Designing a nanobody against a DUF721 domain-containing protein

The nanobody covers a mostly helical surface, where hydrophobic side chains lie among charged ones, on a DUF721 domain-containing protein from the Patescibacteria group. All structures and effects on binding here are a prediction model's estimates, not measurements.

Target sequence, possibly one domain of the protein: MMFSMKDLLPDSLRRAHITEQVAIVRALEGANRAIAQALPAGHGGDARAVSLREGTITVACLNSPAMHVISRKEIELVTAALREAPKADIRHVRVRLVQRLGGGDDVIE

Starting nanobody: QVQLVESGGGLVQAGGSLRLSCAASGFIDMMSIFYWYRQAPGKEREWVAAILQTTGIERYADSVKGRFTISRDNAKNTVYLQMNSLKPEDTAVYYCNVREFLPGGIVLEYWGQGTQVTVSA

Numbering is sequential along each chain, not by an antibody scheme. At the start, the binder's CDR1 reaches along the target from I75 to P86, CDR2 meets target E74, I75, T79 and R91, and CDR3 contacts target Q37 and the helix from E76 to R83. Mutations are always in the binder. Each candidate is made from and compared with the reference, the best design so far, and its mutations are kept only if it becomes the new reference.

1. What does R59Y+I106S do to the starting design? Computed binding goes down sharply. In the reference, R59 in CDR2 forms a salt bridge with target E74, while I106 in CDR3 has no stable contact. The candidate cannot be placed reliably on the target, so no new contacts explain the drop.

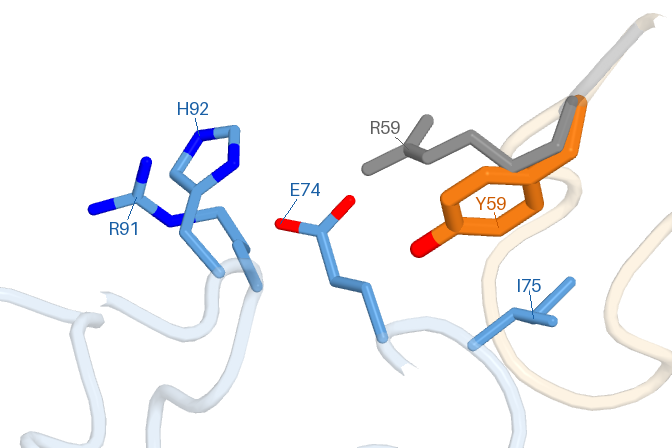
R59Y is overlaid on the reference pose, with the old side chain gray, the new one orange and target E74, I75, R91 and H92 blue. Here and below, any dashes link polar atoms that lie close in one sampled model; the text counts only contacts that most of the models share.

2. How does R59Y+F101I fare? It is predicted to bind more weakly. Y59 trades the salt bridge for contact with target I75 and a hydrogen bond to the target's R91 backbone. In CDR3, I101 keeps the phenylalanine's contacts with target E76, T79, A80 and R83. Losses elsewhere may matter: binder M31, L52 and G105 let go of target P86, T79 and Q37, respectively.

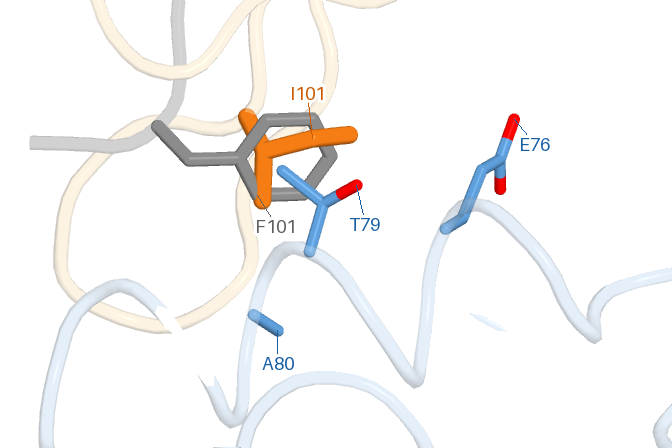
F101I is shown with target E76, T79 and A80.

3. What follows from D29W+F101L? The calculation strongly disfavors it, and no dependable pose emerges. Tryptophan cannot reproduce the salt bridge from D29 in CDR1 to target R83, and leucine reshapes the side chain lying against the target helix. Either could contribute.

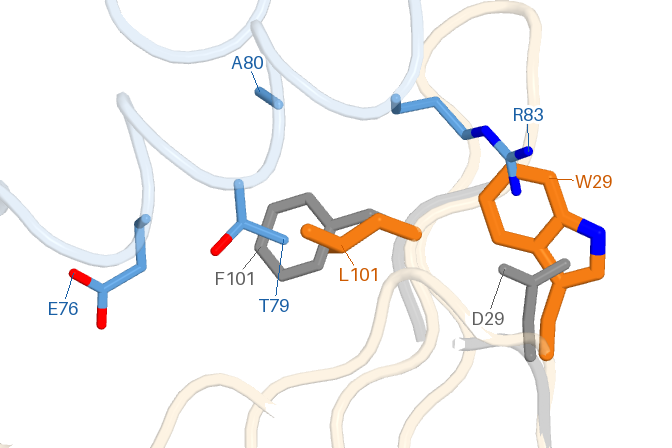
D29W+F101L is overlaid on the reference pose beside target E76, T79, A80 and R83.

4. How does I57L+F101I compare with the reference? It is far inferior by the score. I57 in CDR2 originally rests against target I75 and R91, and the candidate's placement is uncertain. Both mutations preserve hydrophobic character, which suggests that shape also matters.

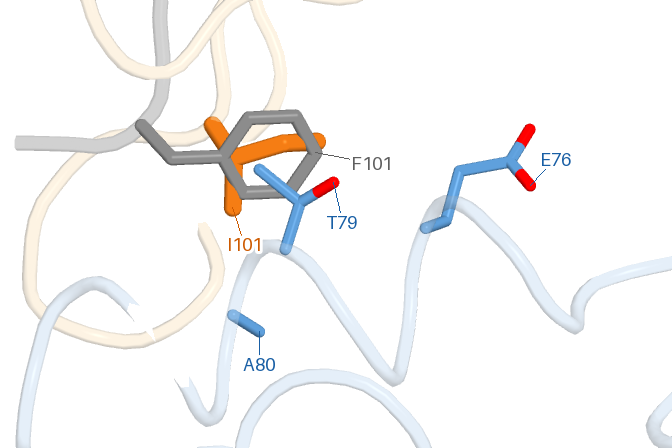
F101I appears beside target E76, T79 and A80.

5. What is the effect of I33S+G104E+G105D? Computed binding goes down, and the nanobody sits differently. I33 in CDR1 covers target I75, E76 and T79, whereas S33 only grazes target E20. Neither new CDR3 acid finds a steady partner, and G105's backbone hydrogen bond to target Q37 is gone. Losing a central hydrophobic side chain may encourage the shift.

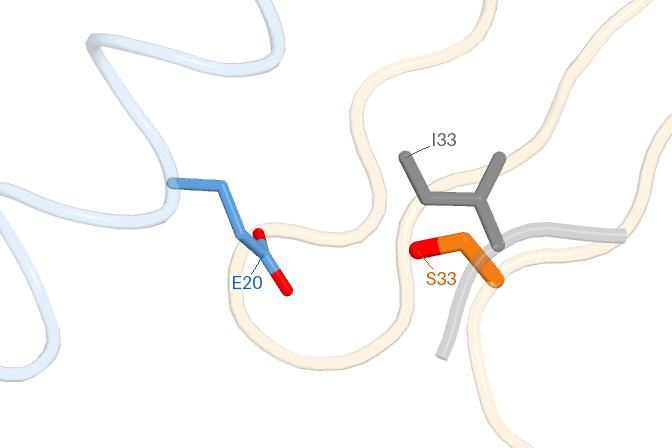
I33S is shown near target E20, with the old binder overlaid on the new pose.

6. Where does L52P+R59P+P103D lead? It is predicted to bind far more weakly, with no reliable placement. The original residues contact target I75 and T79, E74, and R83, respectively. Two new prolines may distort the CDR2 region, since proline restricts the backbone and lacks an amide hydrogen.

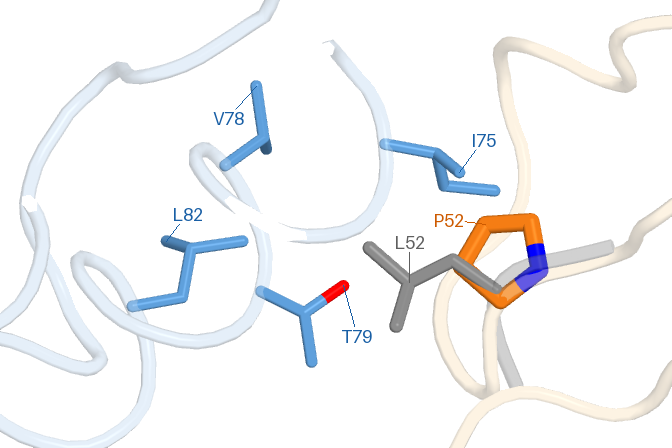
L52P is overlaid on the reference pose near target I75, V78, T79 and L82.

7. What happens with I51G+I57D+G105T? The calculation disfavors it heavily and leaves the pose unresolved. I51 only brushes target I75, but I57 lies against it, and the G105 backbone bonds to target Q37. A charge beside that hydrophobic target residue and a more flexible CDR2 are plausible costs.

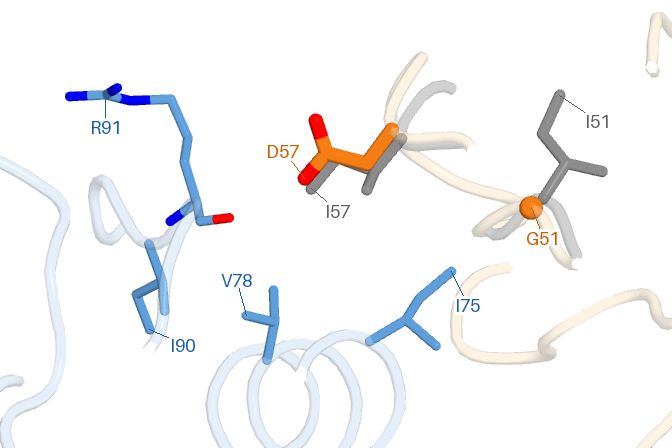
I51G+I57D is overlaid on the reference pose with target I75, V78, I90 and R91.

8. Does S32E+G104V change the prediction? Yes, computed binding falls steeply. S32 in CDR1 only skims target T79, and G104 skims target R33 and E84. Such light contacts do not explain the result, and the candidate has no trustworthy pose to inspect.

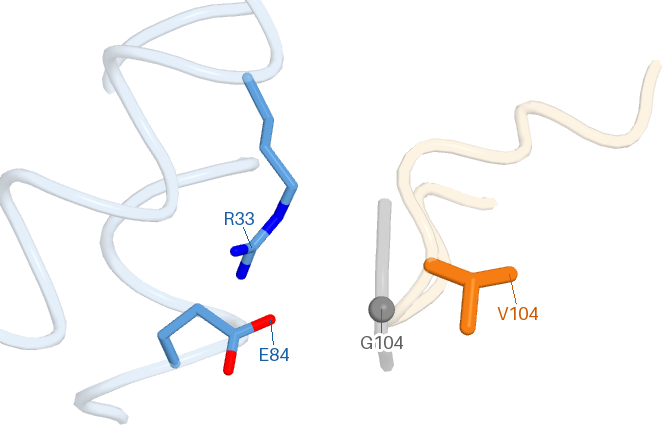
G104V is overlaid on the reference pose near target R33 and E84.

9. How does M31F+F101I+I106S fare? It is predicted to bind more tightly and becomes the reference. F31 in CDR1 keeps methionine's contacts with target L82, R83 and P86, perhaps filling that patch better with its ring. I101 retains its predecessor's partners, and S106 gains contact with target Q37 as binder G105 loses its bond there. Binder R99 also no longer sits near the like charge of target K73. No single mutation can take the credit.

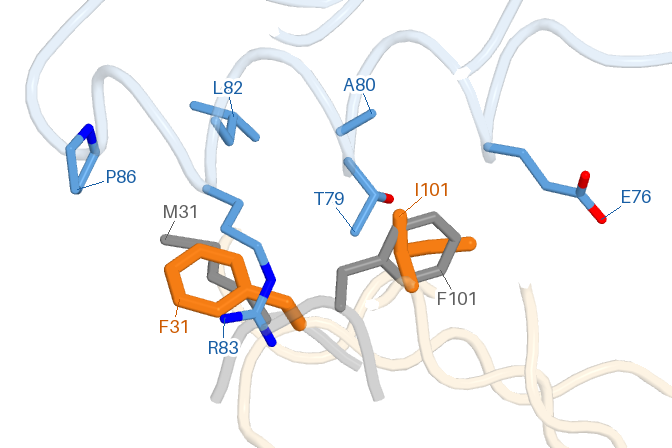
M31F+F101I is shown with target E76, T79, A80, L82, R83 and P86.

10. What does D29Q+I101E+L102D do? It is far inferior by the score and has no credible pose. Glutamine removes the charge paired with target R83, a residue that binder L102 only brushes. E101 puts an acid where isoleucine lies against target E76, T79 and A80, so repulsion and lost packing may both contribute.

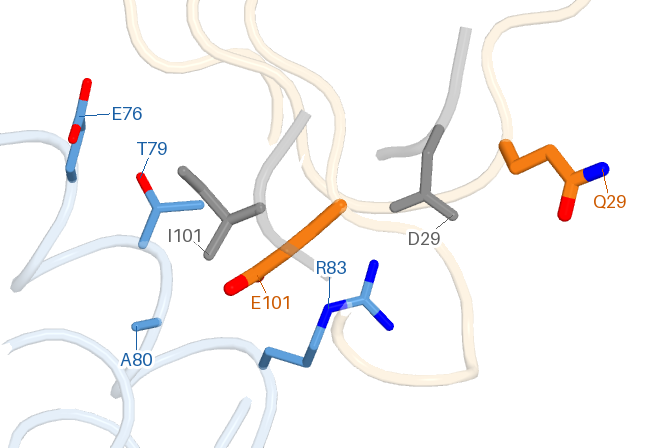
D29Q+I101E is overlaid on the reference pose beside target E76, T79, A80 and R83.

11. What comes of R59Y+G104D? The calculation favors it, and both mutations enter the reference. Y59 gives up arginine's links to target E74 and H92 but still meets target I75 and the R91 backbone. D104 makes a backbone hydrogen bond to target Q37, which glycine only grazed. R59Y also appears in two disfavored candidates, so its value may depend on the accompanying residues.

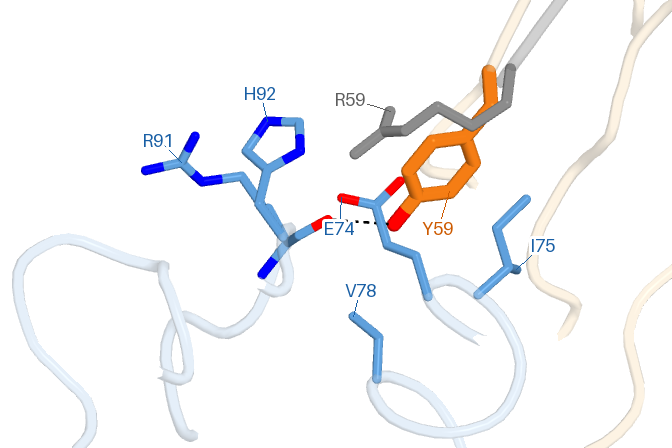
R59Y is shown among target E74, I75, V78, R91 and H92.

12. How does D104E+S106F compare? Computed binding goes down. The longer E104 loses the backbone bond to target Q37, and binder P103 loses its own to target R33, while F106 still contacts target Q37. With charge unchanged, a poorer fit of the CDR3 loop is a reasonable inference.

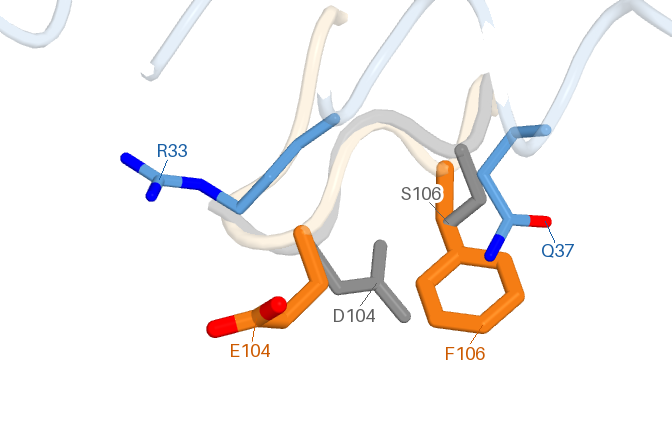
D104E+S106F appears with target R33 and Q37.

13. What is predicted for L52D+D104I? It is expected to bind much more weakly, and its position is uncertain. L52 lightly touches target I75, V78, T79 and L82, a largely nonpolar patch that probably suits aspartate poorly. Replacing D104 may also disturb its backbone bond to target Q37.

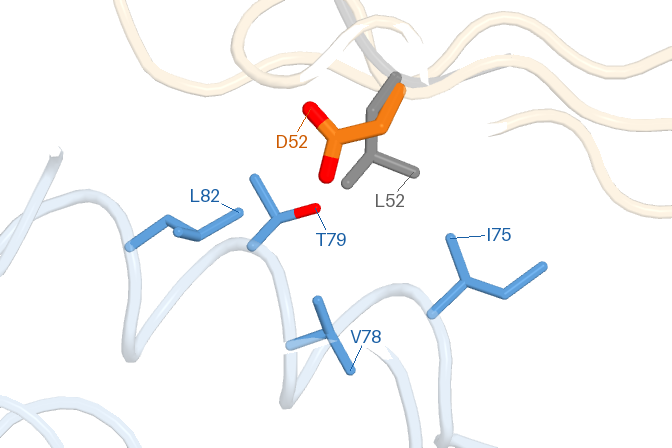
L52D is overlaid on the reference pose near target I75, V78, T79 and L82.

14. Where does I33V+D104T+G105P stand? It is strongly disfavored by the calculation. The smaller V33 keeps target I75 and T79 but loses E76. T104 and P105 only graze target Q37, and binder P103 and S106 lose their links to target R33 and Q37. New contacts with target E74, I75 and P86 apparently fail to compensate.

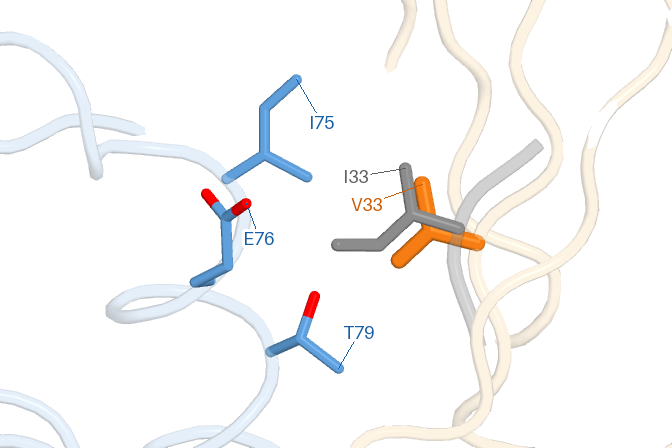
I33V is shown against target I75, E76 and T79.

15. What is the effect of T55N+V107T? The candidate is superior by the score and becomes the reference. N55 in CDR2 has less contact with target L82 than threonine had, and T107 in CDR3 loses valine's faint touch on target E76. The benefit may be indirect: binder Y35 and framework W47 now meet target I75, and Y35 hydrogen-bonds to target E76.

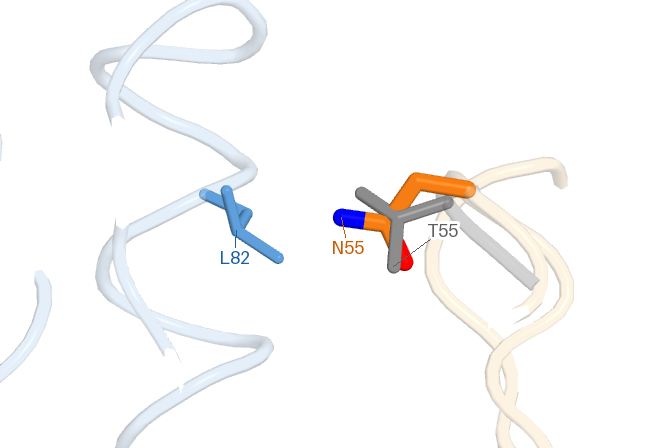
T55N appears beside target L82.

16. What happens with Y59F+I101M? Computed binding drops sharply. F59 still meets target I75 but lacks the hydroxyl to bond with the target's R91 backbone. M101 stays against the helix yet loses its backbone bond to target R83, and binder D29 loses its salt bridge there. These missing polar links probably contribute.

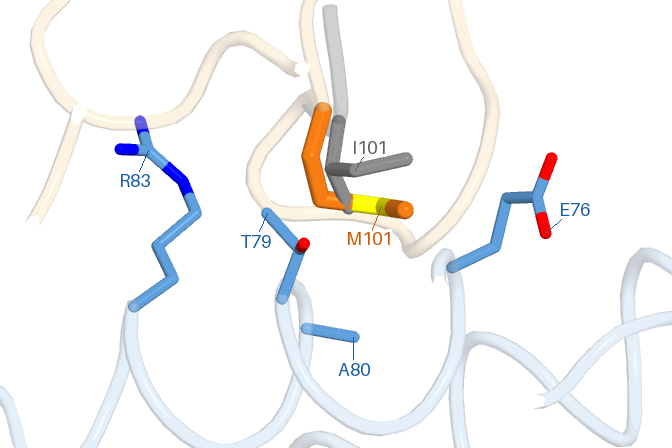
I101M is shown with target E76, T79, A80 and R83.

17. How does Y35F+T54S fare? Computed binding is about unchanged, so the reference stays. F35 in CDR1 keeps contact with target I75 without the hydrogen bond to target E76, and S54 in CDR2 eases away from target L82. Binder F31 gains contact with target P86, so the losses may be minor or offset.

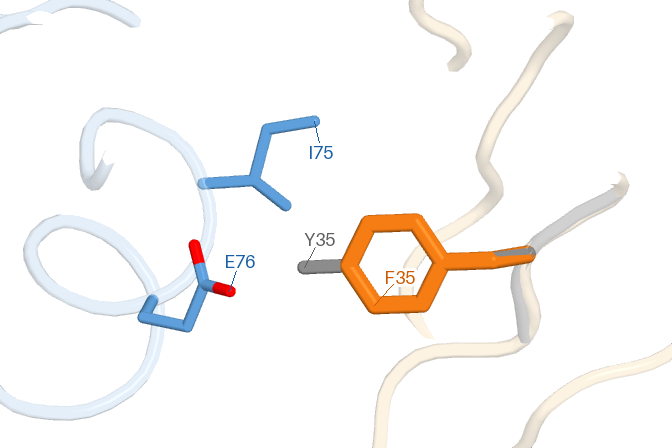
Y35F appears with target I75 and E76.

18. What follows from D29E+L102V+S106A? It is predicted to bind more weakly. E29 keeps the charge but loses the salt bridge to target R83, suggesting that side-chain length matters. V102 still grazes target R83 and A106 still meets target Q37, while binder T54 loses its packing against target L82.

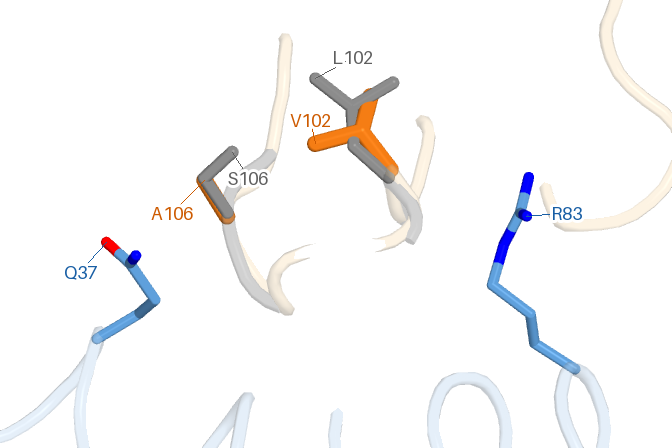
L102V+S106A is shown with target Q37 and R83.

19. What does I57L+Y59R do? It is far inferior by the score. L57 still rests against target R91, and R59 keeps tyrosine's contacts while adding a hydrogen bond to target H92. These local contacts do not explain the drop, but binder Y35 and W47 both lose target I75, which may be the cost.

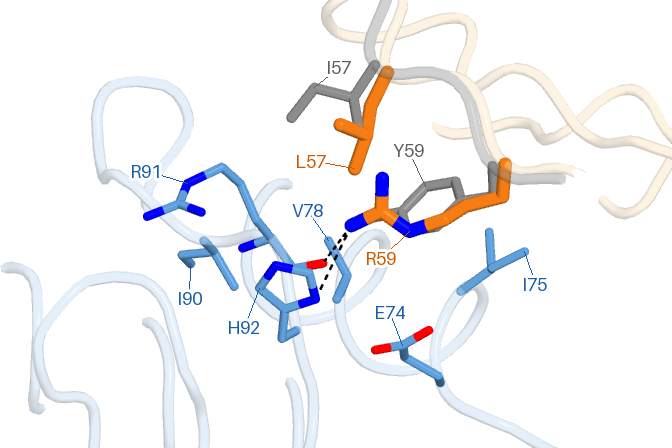
I57L+Y59R is shown among target E74, I75, V78, I90, R91 and H92.

The best design overall is candidate 15, which carries M31F+T55N+R59Y+F101I+G104D+I106S+V107T. It is predicted to bind far more tightly than the start, with a confidently modelled interface.

Final nanobody: QVQLVESGGGLVQAGGSLRLSCAASGFIDMFSIFYWYRQAPGKEREWVAAILQTNGIEYYADSVKGRFTISRDNAKNTVYLQMNSLKPEDTAVYYCNVREILPDGSTLEYWGQGTQVTVSA

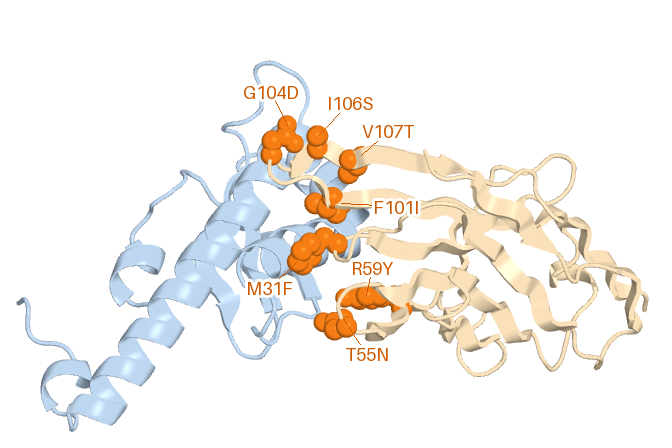
The final complex shows the target in pale blue and the binder in pale orange, with side chains that differ from the start as orange spheres.

The predictions favor hydrophobic cover along the target helix from I75 to R83. Binder I33 and I101 supply branched side chains around target E76 and T79, and F31 lays a ring against target L82 and R83. The aromatic binder residues Y35, W47 and Y59 gather around target I75, while binder T54 meets target L82 and binder I57 meets target R91.

The favored polar links are a short acid at binder position 29 for target R83, a tyrosine hydroxyl at 59 for the target's R91 backbone, and an arginine at 99 for target E76. The hydroxyl of binder Y35 appears dispensable. CDR3 seems to need a shape that lets the backbones of I101, P103 and D104 bond to target R83, R33 and Q37, respectively, with S106 also against target Q37.

The predictions argue against acids at binder positions 52, 57 and 101, prolines in CDR2, a smaller residue at 33 and replacing D29. Even conservative mutations such as I57L and I101M appear only in disfavored candidates. Every candidate changes several residues, so these preferences are inferred from combinations rather than established one position at a time.